The binder, a nanobody, covers a mostly helical surface of the flagellar protein FliS from Acidithiobacillus thiooxidans. There, leucines and glycines form a nonpolar patch, bordered by charged and hydrogen-bonding side chains. All structures and binding effects described here are predicted by computation, not measured in a laboratory.

Target sequence: MHHTLKQSARDQSLDSIQETDFSLMQLGLEGVVAYLTRIQNALEHRDYVAKRVAVERAEQLVQHLLLHLGAETQKAVILRLDRLYRYLLLKLARCNMFNDMEALYGCEPIIADLRLEWAIVQGERRDEDVRFSRLIDFDDMLTG

Starting nanobody: EVQLVESGGGLVQAGGSLRLSCVASGITIKDSFLAWYRQPPGNERDWVATIFRGKTVSADSVKGRFTVSRDNAKNTLYLQMNSLEPEDTATYYCWDLDNDIWGQGTLVTVSS

Backbone model:
């Protein structure tokens, strides 16, 4: 009985997102982090072939997660998730084009925000009002 | 030569079990992001299950019935399929994202 409210909340927020999608997204984000580590190592060793391959795999995984994000719902959280994934792709593209370590480091807060947003979808909360405001501010063109 | 080869498919009655194998050659899969997909006849390829760093996730349609696992010593990915239903009829593919390679597929047919 204790879990009924969480299940109901997930059902209400998940017309296009199911519990399995949340678990896949969490594991996928672990995969993205592993690829970011490979990109960092490749850049530190000036191995630009390994960097390009690792960036391409990271981009492929992010695009895969994006496709699993439900497109039929226009809920605000789904739109924020979509924007965060697309911003991550932008940072990865900069890493690839310019060997940009700042763009690579910029991926970490995007990943953290993605984890927070997915926790909100699942009905879990962690000081979300402050972090929620940061997510909206982070999408601001001024931080660019 | 780099390849993934699936095996273990076949004809099975509803309620039965099969174990699919995906043997990797020319690559090591232990650190890869690995997945099983399936393509039912006349339909698009659907995600079935994923394993990465010992953690697994399965699609809701197969949760509790299918288990993905990996044997690093044999460089092999497995899909244990229990309580099979006719809706599980499909060609099953393994995918290694790190090496961006798919297997050729193995056909599973579940008869009622």
């Amino acid at each position: 009985m204790h879990h009924t409210l969480k299940q109901s909340a997930r059902d209400q927020s998940l017309d296009s997102i199911q519990e399995t999608d949340f678990s896949l997204m969490q594991l996928g984000l672990e995969g993205v982090v592993a690829y970011l580590t490979r990109i960092q190592n490749a850049l530190e060793h000036r191995d630009y072939v390994a960097k390009r391959v690792a960036v391409e795999r990271a981009e492929q995984l992010v695009q895969h997660l994006l496709l699993h994000l439900g497109a039929e719902t226009q809920k605000a959280v789904i739109l924020r998730l979509d924007r965060l994934y697309r911003y991550l792709l932008l940072k990865l593209a900069r890493c690839n084009m310019f060997n940009d370590m700042e763009a690579l480091y910029g991926c970490e807060p995007i990943i953290a925000d993605l984890r927070l947003e997915w926790a909100i979808v699942q009905g879990e909360r962690r000081d979300e009002d402050v972090r929620f405001s940061r997510l909206i501010d982070f999408d601001d063109m001024l931080t660019g | 030569e780099v390849q993934l080869v699936e095996s273990g498919g076949g004809l099975v009655q509803a309620g039965g079990s099969l174990r699919l194998s995906c043997v990797a050659s020319g690559i090591t899969i232990k650190d890869s992001f690995l997945a099983w997909y399936r393509q039912p006849p006349g339909n698009e390829r659907d995600w079935v299950a994923t394993i990465f760093r010992g953690k697994t996730v399965s699609a809701d349609s197969v949760k509790g019935r299918f288990t993905v696992s990996r044997d690093n010593a044999k460089n092999t990915l497995y899909l244990q399929m229990n309580s099979l239903e006719p809706e599980d009829t499909a060609t099953y593919y393994c995918w290694d994202l790190d090496n961006d390679i798919w297997g050729q597929g193995t056909l599973v047919t579940v008869s009622s």

Numbering runs sequentially along each chain, without an antibody scheme. Residues belong to the binder unless marked as the target's. Each trial mutates the working design, the best so far.

## Trial 1

In p.Phe52Met + p.Leu97Glu, Phe52 of CDR2 starts against target Leu27, Gly31 and Ala34, and Leu97 of CDR3 against target Gln60 and Leu61. Predicted affinity relative to the working design falls sharply. No reliable pose emerges. Losing the flat ring or placing a charge beside target Leu61 could be responsible.

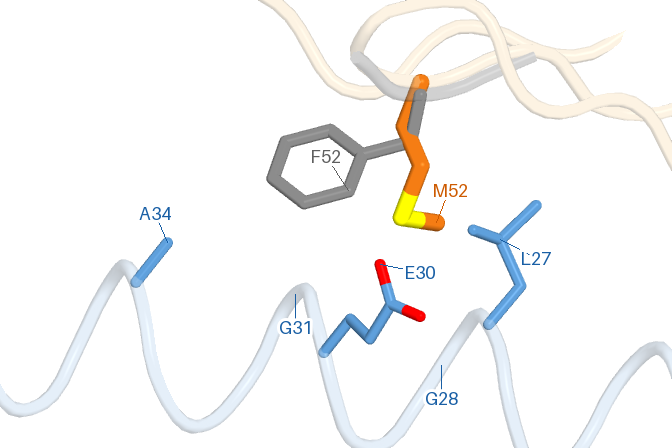
Close-up of p.Phe52Met on the earlier pose, with the old side chain gray, the new one orange, and target Leu27, Gly31 and Ala34 blue. In every panel, a dashed line is a polar contact in that particular model; the description keeps to bonds found in a majority of the models.

## Trial 2

In p.Arg53Tyr + p.Asp98Val, the original Arg53 grazes target Ala34, while Asp98 forms a salt bridge with target Arg38 and hydrogen bonds with target Tyr35 and Arg57. The variant should bind far less tightly than the working design. Its placement is uncertain, plausibly because valine's side chain offers neither charge nor hydrogen bonds.

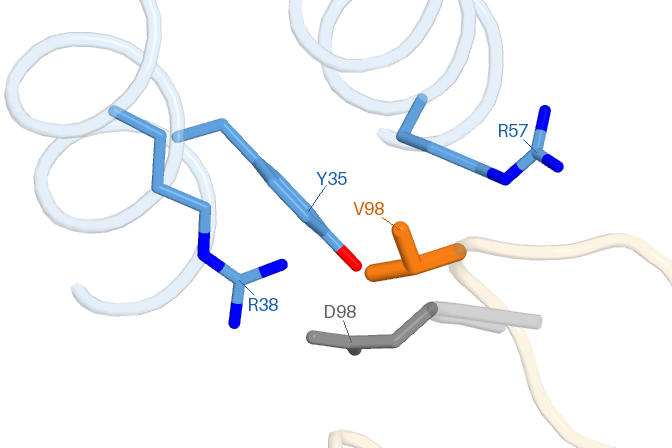
The p.Asp98Val mutation on the earlier pose, beside target Tyr35, Arg38 and Arg57.

## Trial 3

The set p.Phe52Tyr + p.Arg53Ser + p.Asp98Asn + p.Asp100Ser revisits three positions and adds Asp100, which rests on target Gln60. This binder is predicted to hold the target more loosely. Ser100 hydrogen-bonds to target Gln60, but Tyr52 loses target Ala34 and neutral Asn98 loses the salt bridge. Those losses probably outweigh the gain.

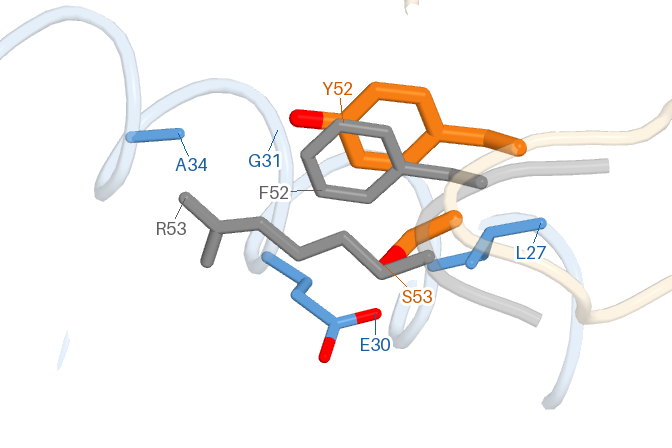
The p.Phe52Tyr + p.Arg53Ser pair near target Leu27, Glu30, Gly31 and Ala34.

## Trial 4

Next comes p.Ser32Asn + p.Val57Gly + p.Ser58Ala + p.Leu97Asn. Ser32 has no lasting contact, and Ser58 brushes target Thr20. Val57 lies against target Ser23, Leu24 and Leu27, and Leu97 against target Gln60 and Leu61. For predicted binding, the combination is strongly beneficial, and it becomes the working design.

Asn97 hydrogen-bonds to target Tyr35, Gln60 and the Arg57 backbone. Gly57 and Ala58 touch only lightly, and Asn32 stays free. Asparagine, close to leucine in size, probably helps by satisfying polar groups that leucine cannot, though its effect is not isolated.

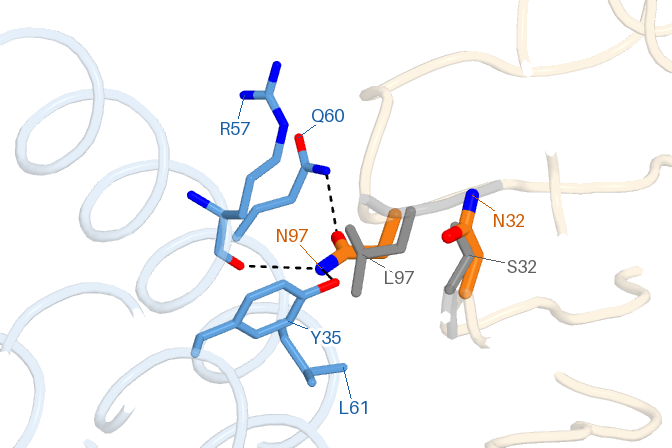
The p.Leu97Asn + p.Ser32Asn pair with target Tyr35, Arg57, Gln60 and Leu61.

## Trial 5

In p.Arg53Gly + p.Gly54Asp, Arg53 initially skims target Ala34 and Gly54 has no stable contact. Computed affinity rises, and both mutations join the working design.

Neither new residue holds the target, but the pose shifts. Asp31 gains a backbone hydrogen bond with target Arg38, and Tyr37 a hydrogen bond with target His68, while some packing is lost. The benefit seems indirect, perhaps arising from a reshaped CDR2 loop.

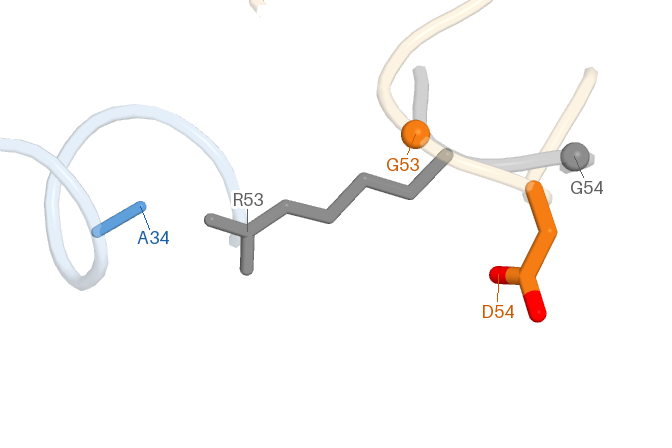
The p.Arg53Gly + p.Gly54Asp pair near target Ala34.

## Trial 6

The set p.Asp31Leu + p.Phe33Ile + p.Thr56Arg + p.Asp98Glu changes both partners of target Arg38, Asp31 and Asp98. Phe33 sits on target Leu27, Gly28 and Leu61, and Thr56 grazes target Leu27. The variant should bind much less tightly. No dependable pose results. Isoleucine may fit the patch poorly, and glutamate may be too long despite keeping the charge.

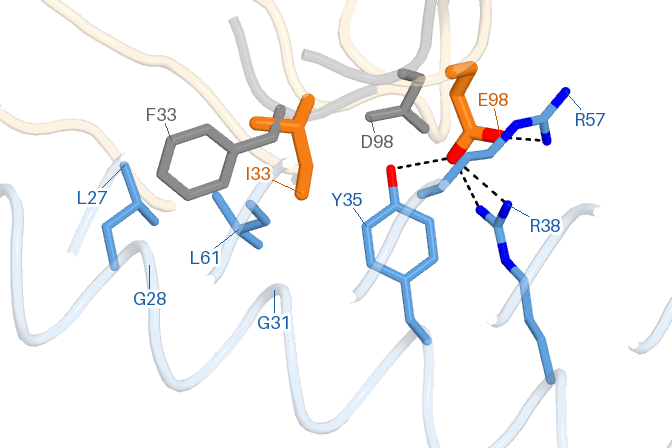
The p.Asp98Glu + p.Phe33Ile pair with target Leu27, Tyr35, Arg38, Arg57 and Leu61.

## Trial 7

Before p.Phe52Tyr + p.Lys55Arg + p.Gly57Asp + p.Asn97Ser, Phe52 covers target Gly31 and Ala34, and Lys55 pairs with target Glu30. Gly57 skims target Ser23 and Leu27, while Asn97 bonds to target Tyr35 and nearby backbone. The mutated binder is expected to bind far more loosely. Its pose is unresolved, but serine may be too short to preserve asparagine's bonds.

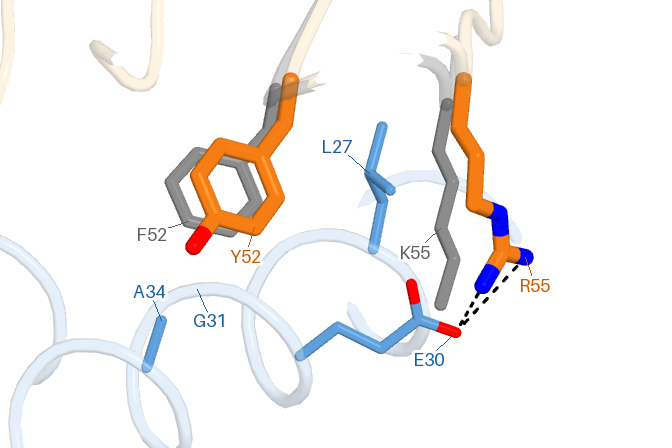
The p.Phe52Tyr + p.Lys55Arg pair beside target Leu27, Glu30, Gly31 and Ala34.

## Trial 8

The pair p.Gly57Val + p.Asp100Gln replaces the lightly touching Gly57 along with Asp100, now hydrogen-bonded to target Gln60. For modelled binding, this is strongly detrimental. Val57 meets target Ser23 and Leu24, but Gln100, Tyr37 and Asn97 each lose a hydrogen bond. The added packing apparently cannot compensate.

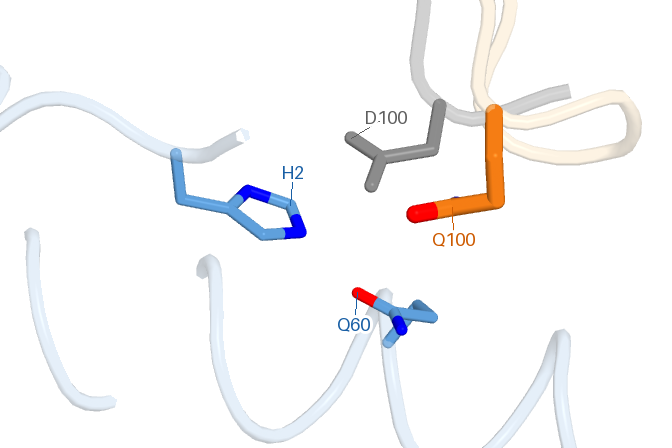
The p.Asp100Gln mutation with target His2 and Gln60.

## Trial 9

The pair p.Phe52Ile + p.Asp98Asn changes the ring over target Gly31 and Ala34 and the carboxylate now bridging target Arg38 and Arg57. Predicted affinity drops steeply. In a shifted pose, Ile52 keeps only target Gly31, and Asn98 only target Tyr35. Asparagine nearly matches aspartate's shape, so the missing charge is a likely contributor.

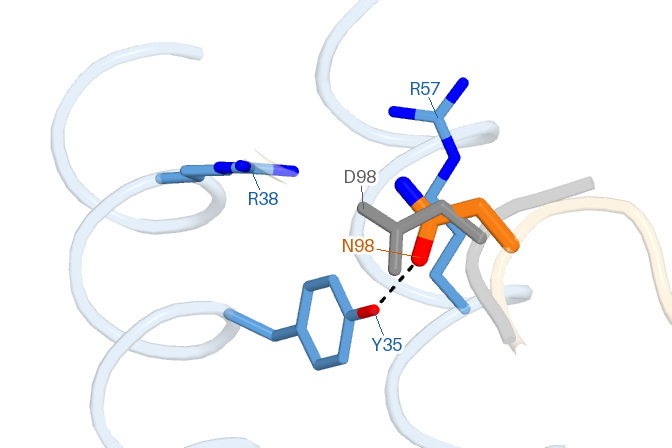
The p.Asp98Asn mutation beside target Tyr35, Arg38 and Arg57.

## Trial 10

In p.Asp31Glu + p.Thr50Tyr + p.Gly57Tyr + p.Asp100Asn, the outgoing aspartates bond to target Arg38 and Gln60, while Thr50 and, faintly, Gly57 touch target Leu27. The variant should bind far less tightly. Both bonds survive, Tyr50 hydrogen-bonds to target His64, and Tyr57 lies on target Ser23 and Leu27. The pose moves, but the contacts do not explain the decline.

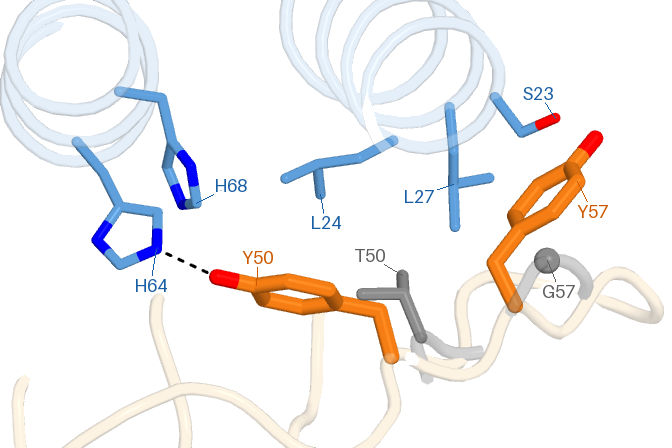
The p.Thr50Tyr + p.Gly57Tyr pair with target Ser23, Leu24, Leu27 and His64.

## Trial 11

The pair p.Lys55Tyr + p.Asp98Leu replaces the partner of target Glu30 and the partner of target Arg38 and Arg57. This binder is predicted to grip much more loosely. Tyr55 makes only glancing contact, Leu98 merely rests on target Arg57, and Asp100 leaves target Gln60. The lost salt bridges are the likeliest cause.

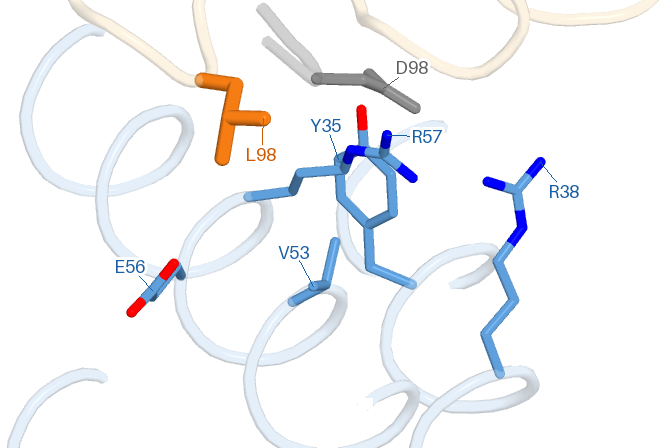
The p.Asp98Leu mutation near target Tyr35, Arg38 and Arg57.

## Trial 12

Before p.Asp31Gly + p.Gly57Val + p.Asn97Phe + p.Asp100Gln, the aspartates bond to target Arg38 and Gln60, and Gly57 brushes target Ser23 and Leu27. Asn97 bonds to target Tyr35 and the backbone of target Arg57 and Leu61. For computed binding, the set is detrimental. Phe97 fills the same site without those bonds, and as the pose shifts, Tyr37 loses target His64 and His68. Packing seems a poor substitute for hydrogen bonding here.

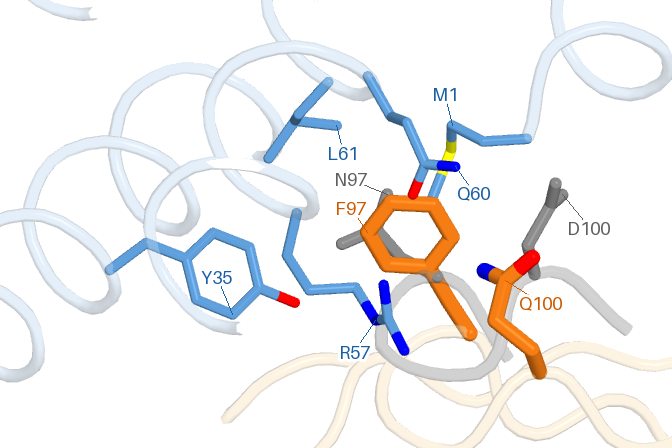
The p.Asn97Phe + p.Asp100Gln pair with target Tyr35, Arg57, Gln60 and Leu61.

## Trial 13

The set p.Phe33His + p.Thr50Trp + p.Phe52Lys + p.Asp100His alters three residues covering the patch around target Leu27 and Gly31, plus a partner of target Gln60. Predicted affinity falls greatly. No trustworthy pose appears. Polar side chains at 33 and 52 probably suit this nonpolar surface poorly, and tryptophan may crowd it.

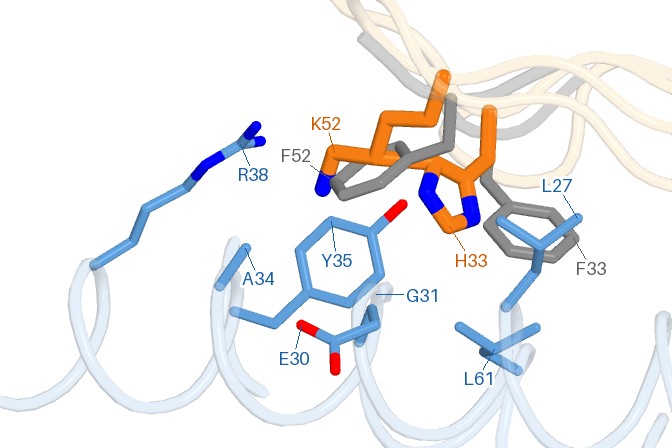
The p.Phe33His + p.Phe52Lys pair on the earlier pose, with target Leu27, Gly31, Ala34 and Leu61.

## Trial 14

The pair p.Gly53Arg + p.Gly57Val restores starting residues at two glycines with little or no target contact. The variant should bind less tightly than the working design. Both residues regain their original contacts, but the pose shifts, Asp31 loses target Arg38 and Tyr37 loses target His64. The glycines may let the rest of the binder seat better.

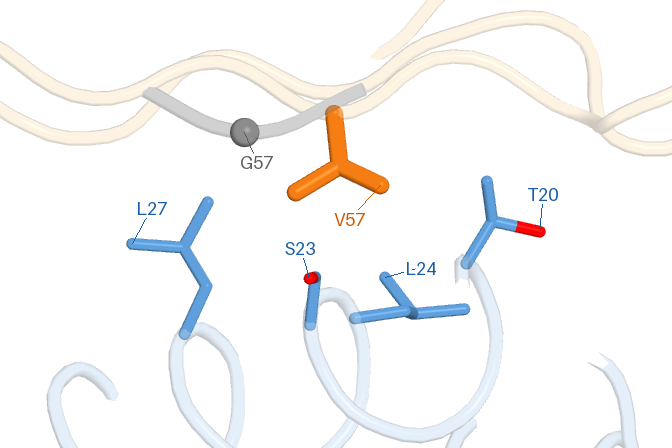
The p.Gly57Val mutation beside target Thr20, Ser23, Leu24 and Leu27.

## Trial 15

In p.Thr50Asp + p.Phe52Leu, Thr50 starts on target Leu27, and Phe52 on target Gly31 and Ala34. The resulting binder is modelled as binding more loosely. The pose changes, Leu52 moves to target Leu27 and Glu30, and Asp50 lies against target Leu24 and Leu27. A charge among leucines and the missing ring could both contribute.

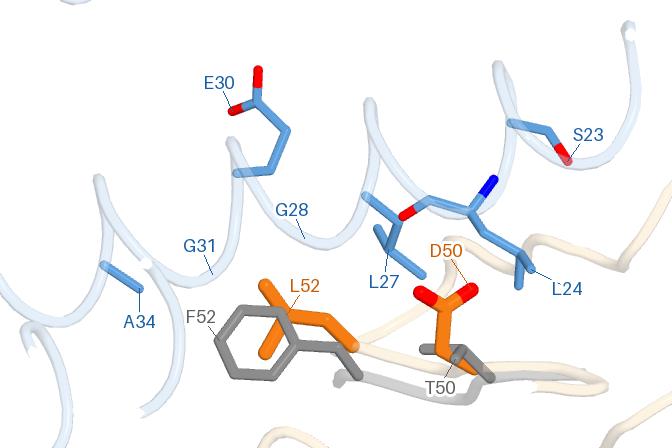
The p.Phe52Leu + p.Thr50Asp pair with target Leu24, Leu27, Glu30, Gly31 and Ala34.

## Trial 16

The pair p.Phe52Asn + p.Asp98Leu replaces the ring on target Gly31 and Ala34 and the charge facing target Arg38 and Arg57. For predicted binding, it is highly detrimental. No pose is convincing, plausibly because a polar group now faces nonpolar surface while a hydrocarbon faces charges.

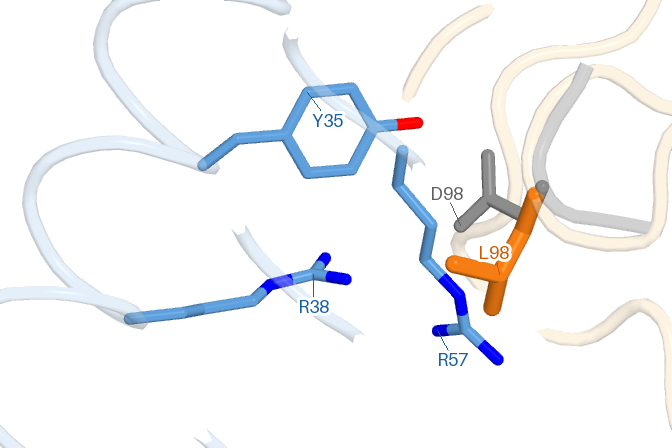
The p.Asp98Leu mutation on the earlier pose, near target Tyr35, Arg38 and Arg57.

## What the target favors

The best design comes from trial 5 and carries p.Ser32Asn + p.Arg53Gly + p.Gly54Asp + p.Val57Gly + p.Ser58Ala + p.Leu97Asn. It is predicted to bind far more tightly than the start, through a confidently modelled interface.

Final sequence: EVQLVESGGGLVQAGGSLRLSCVASGITIKDNFLAWYRQPPGNERDWVATIFGDKTGAADSVKGRFTVSRDNAKNTLYLQMNSLEPEDTATYYCWDNDNDIWGQGTLVTVSS

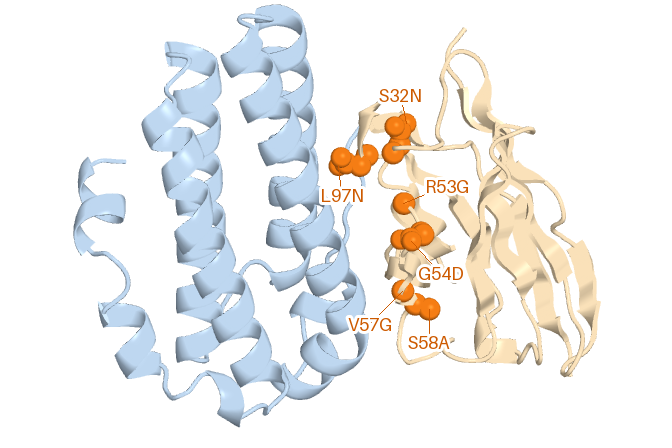
The final complex, with the target pale blue, the binder pale orange and side chains that differ from the start as orange spheres.

Because mutations always come in groups, single-position preferences are inferences. Over the nonpolar patch, the predictions favor flat phenylalanine rings at 33 and 52, a modest, uncharged Thr50 and glycine at 57. Around them, Trp47 covers target Ser23 and Leu24, Tyr37 and Trp95 meet target His64, and Lys55 pairs with target Glu30.

In CDR3, they favor short polar side chains: Asn97 for target Tyr35 and the helix backbone, Asp98 for target Arg38 and Arg57, and Asp100 for target Gln60. They argue against neutralizing or lengthening Asp98, replacing either phenylalanine, adding bulk at 50 or 57, and trading Asn97's hydrogen bonds for hydrophobic packing.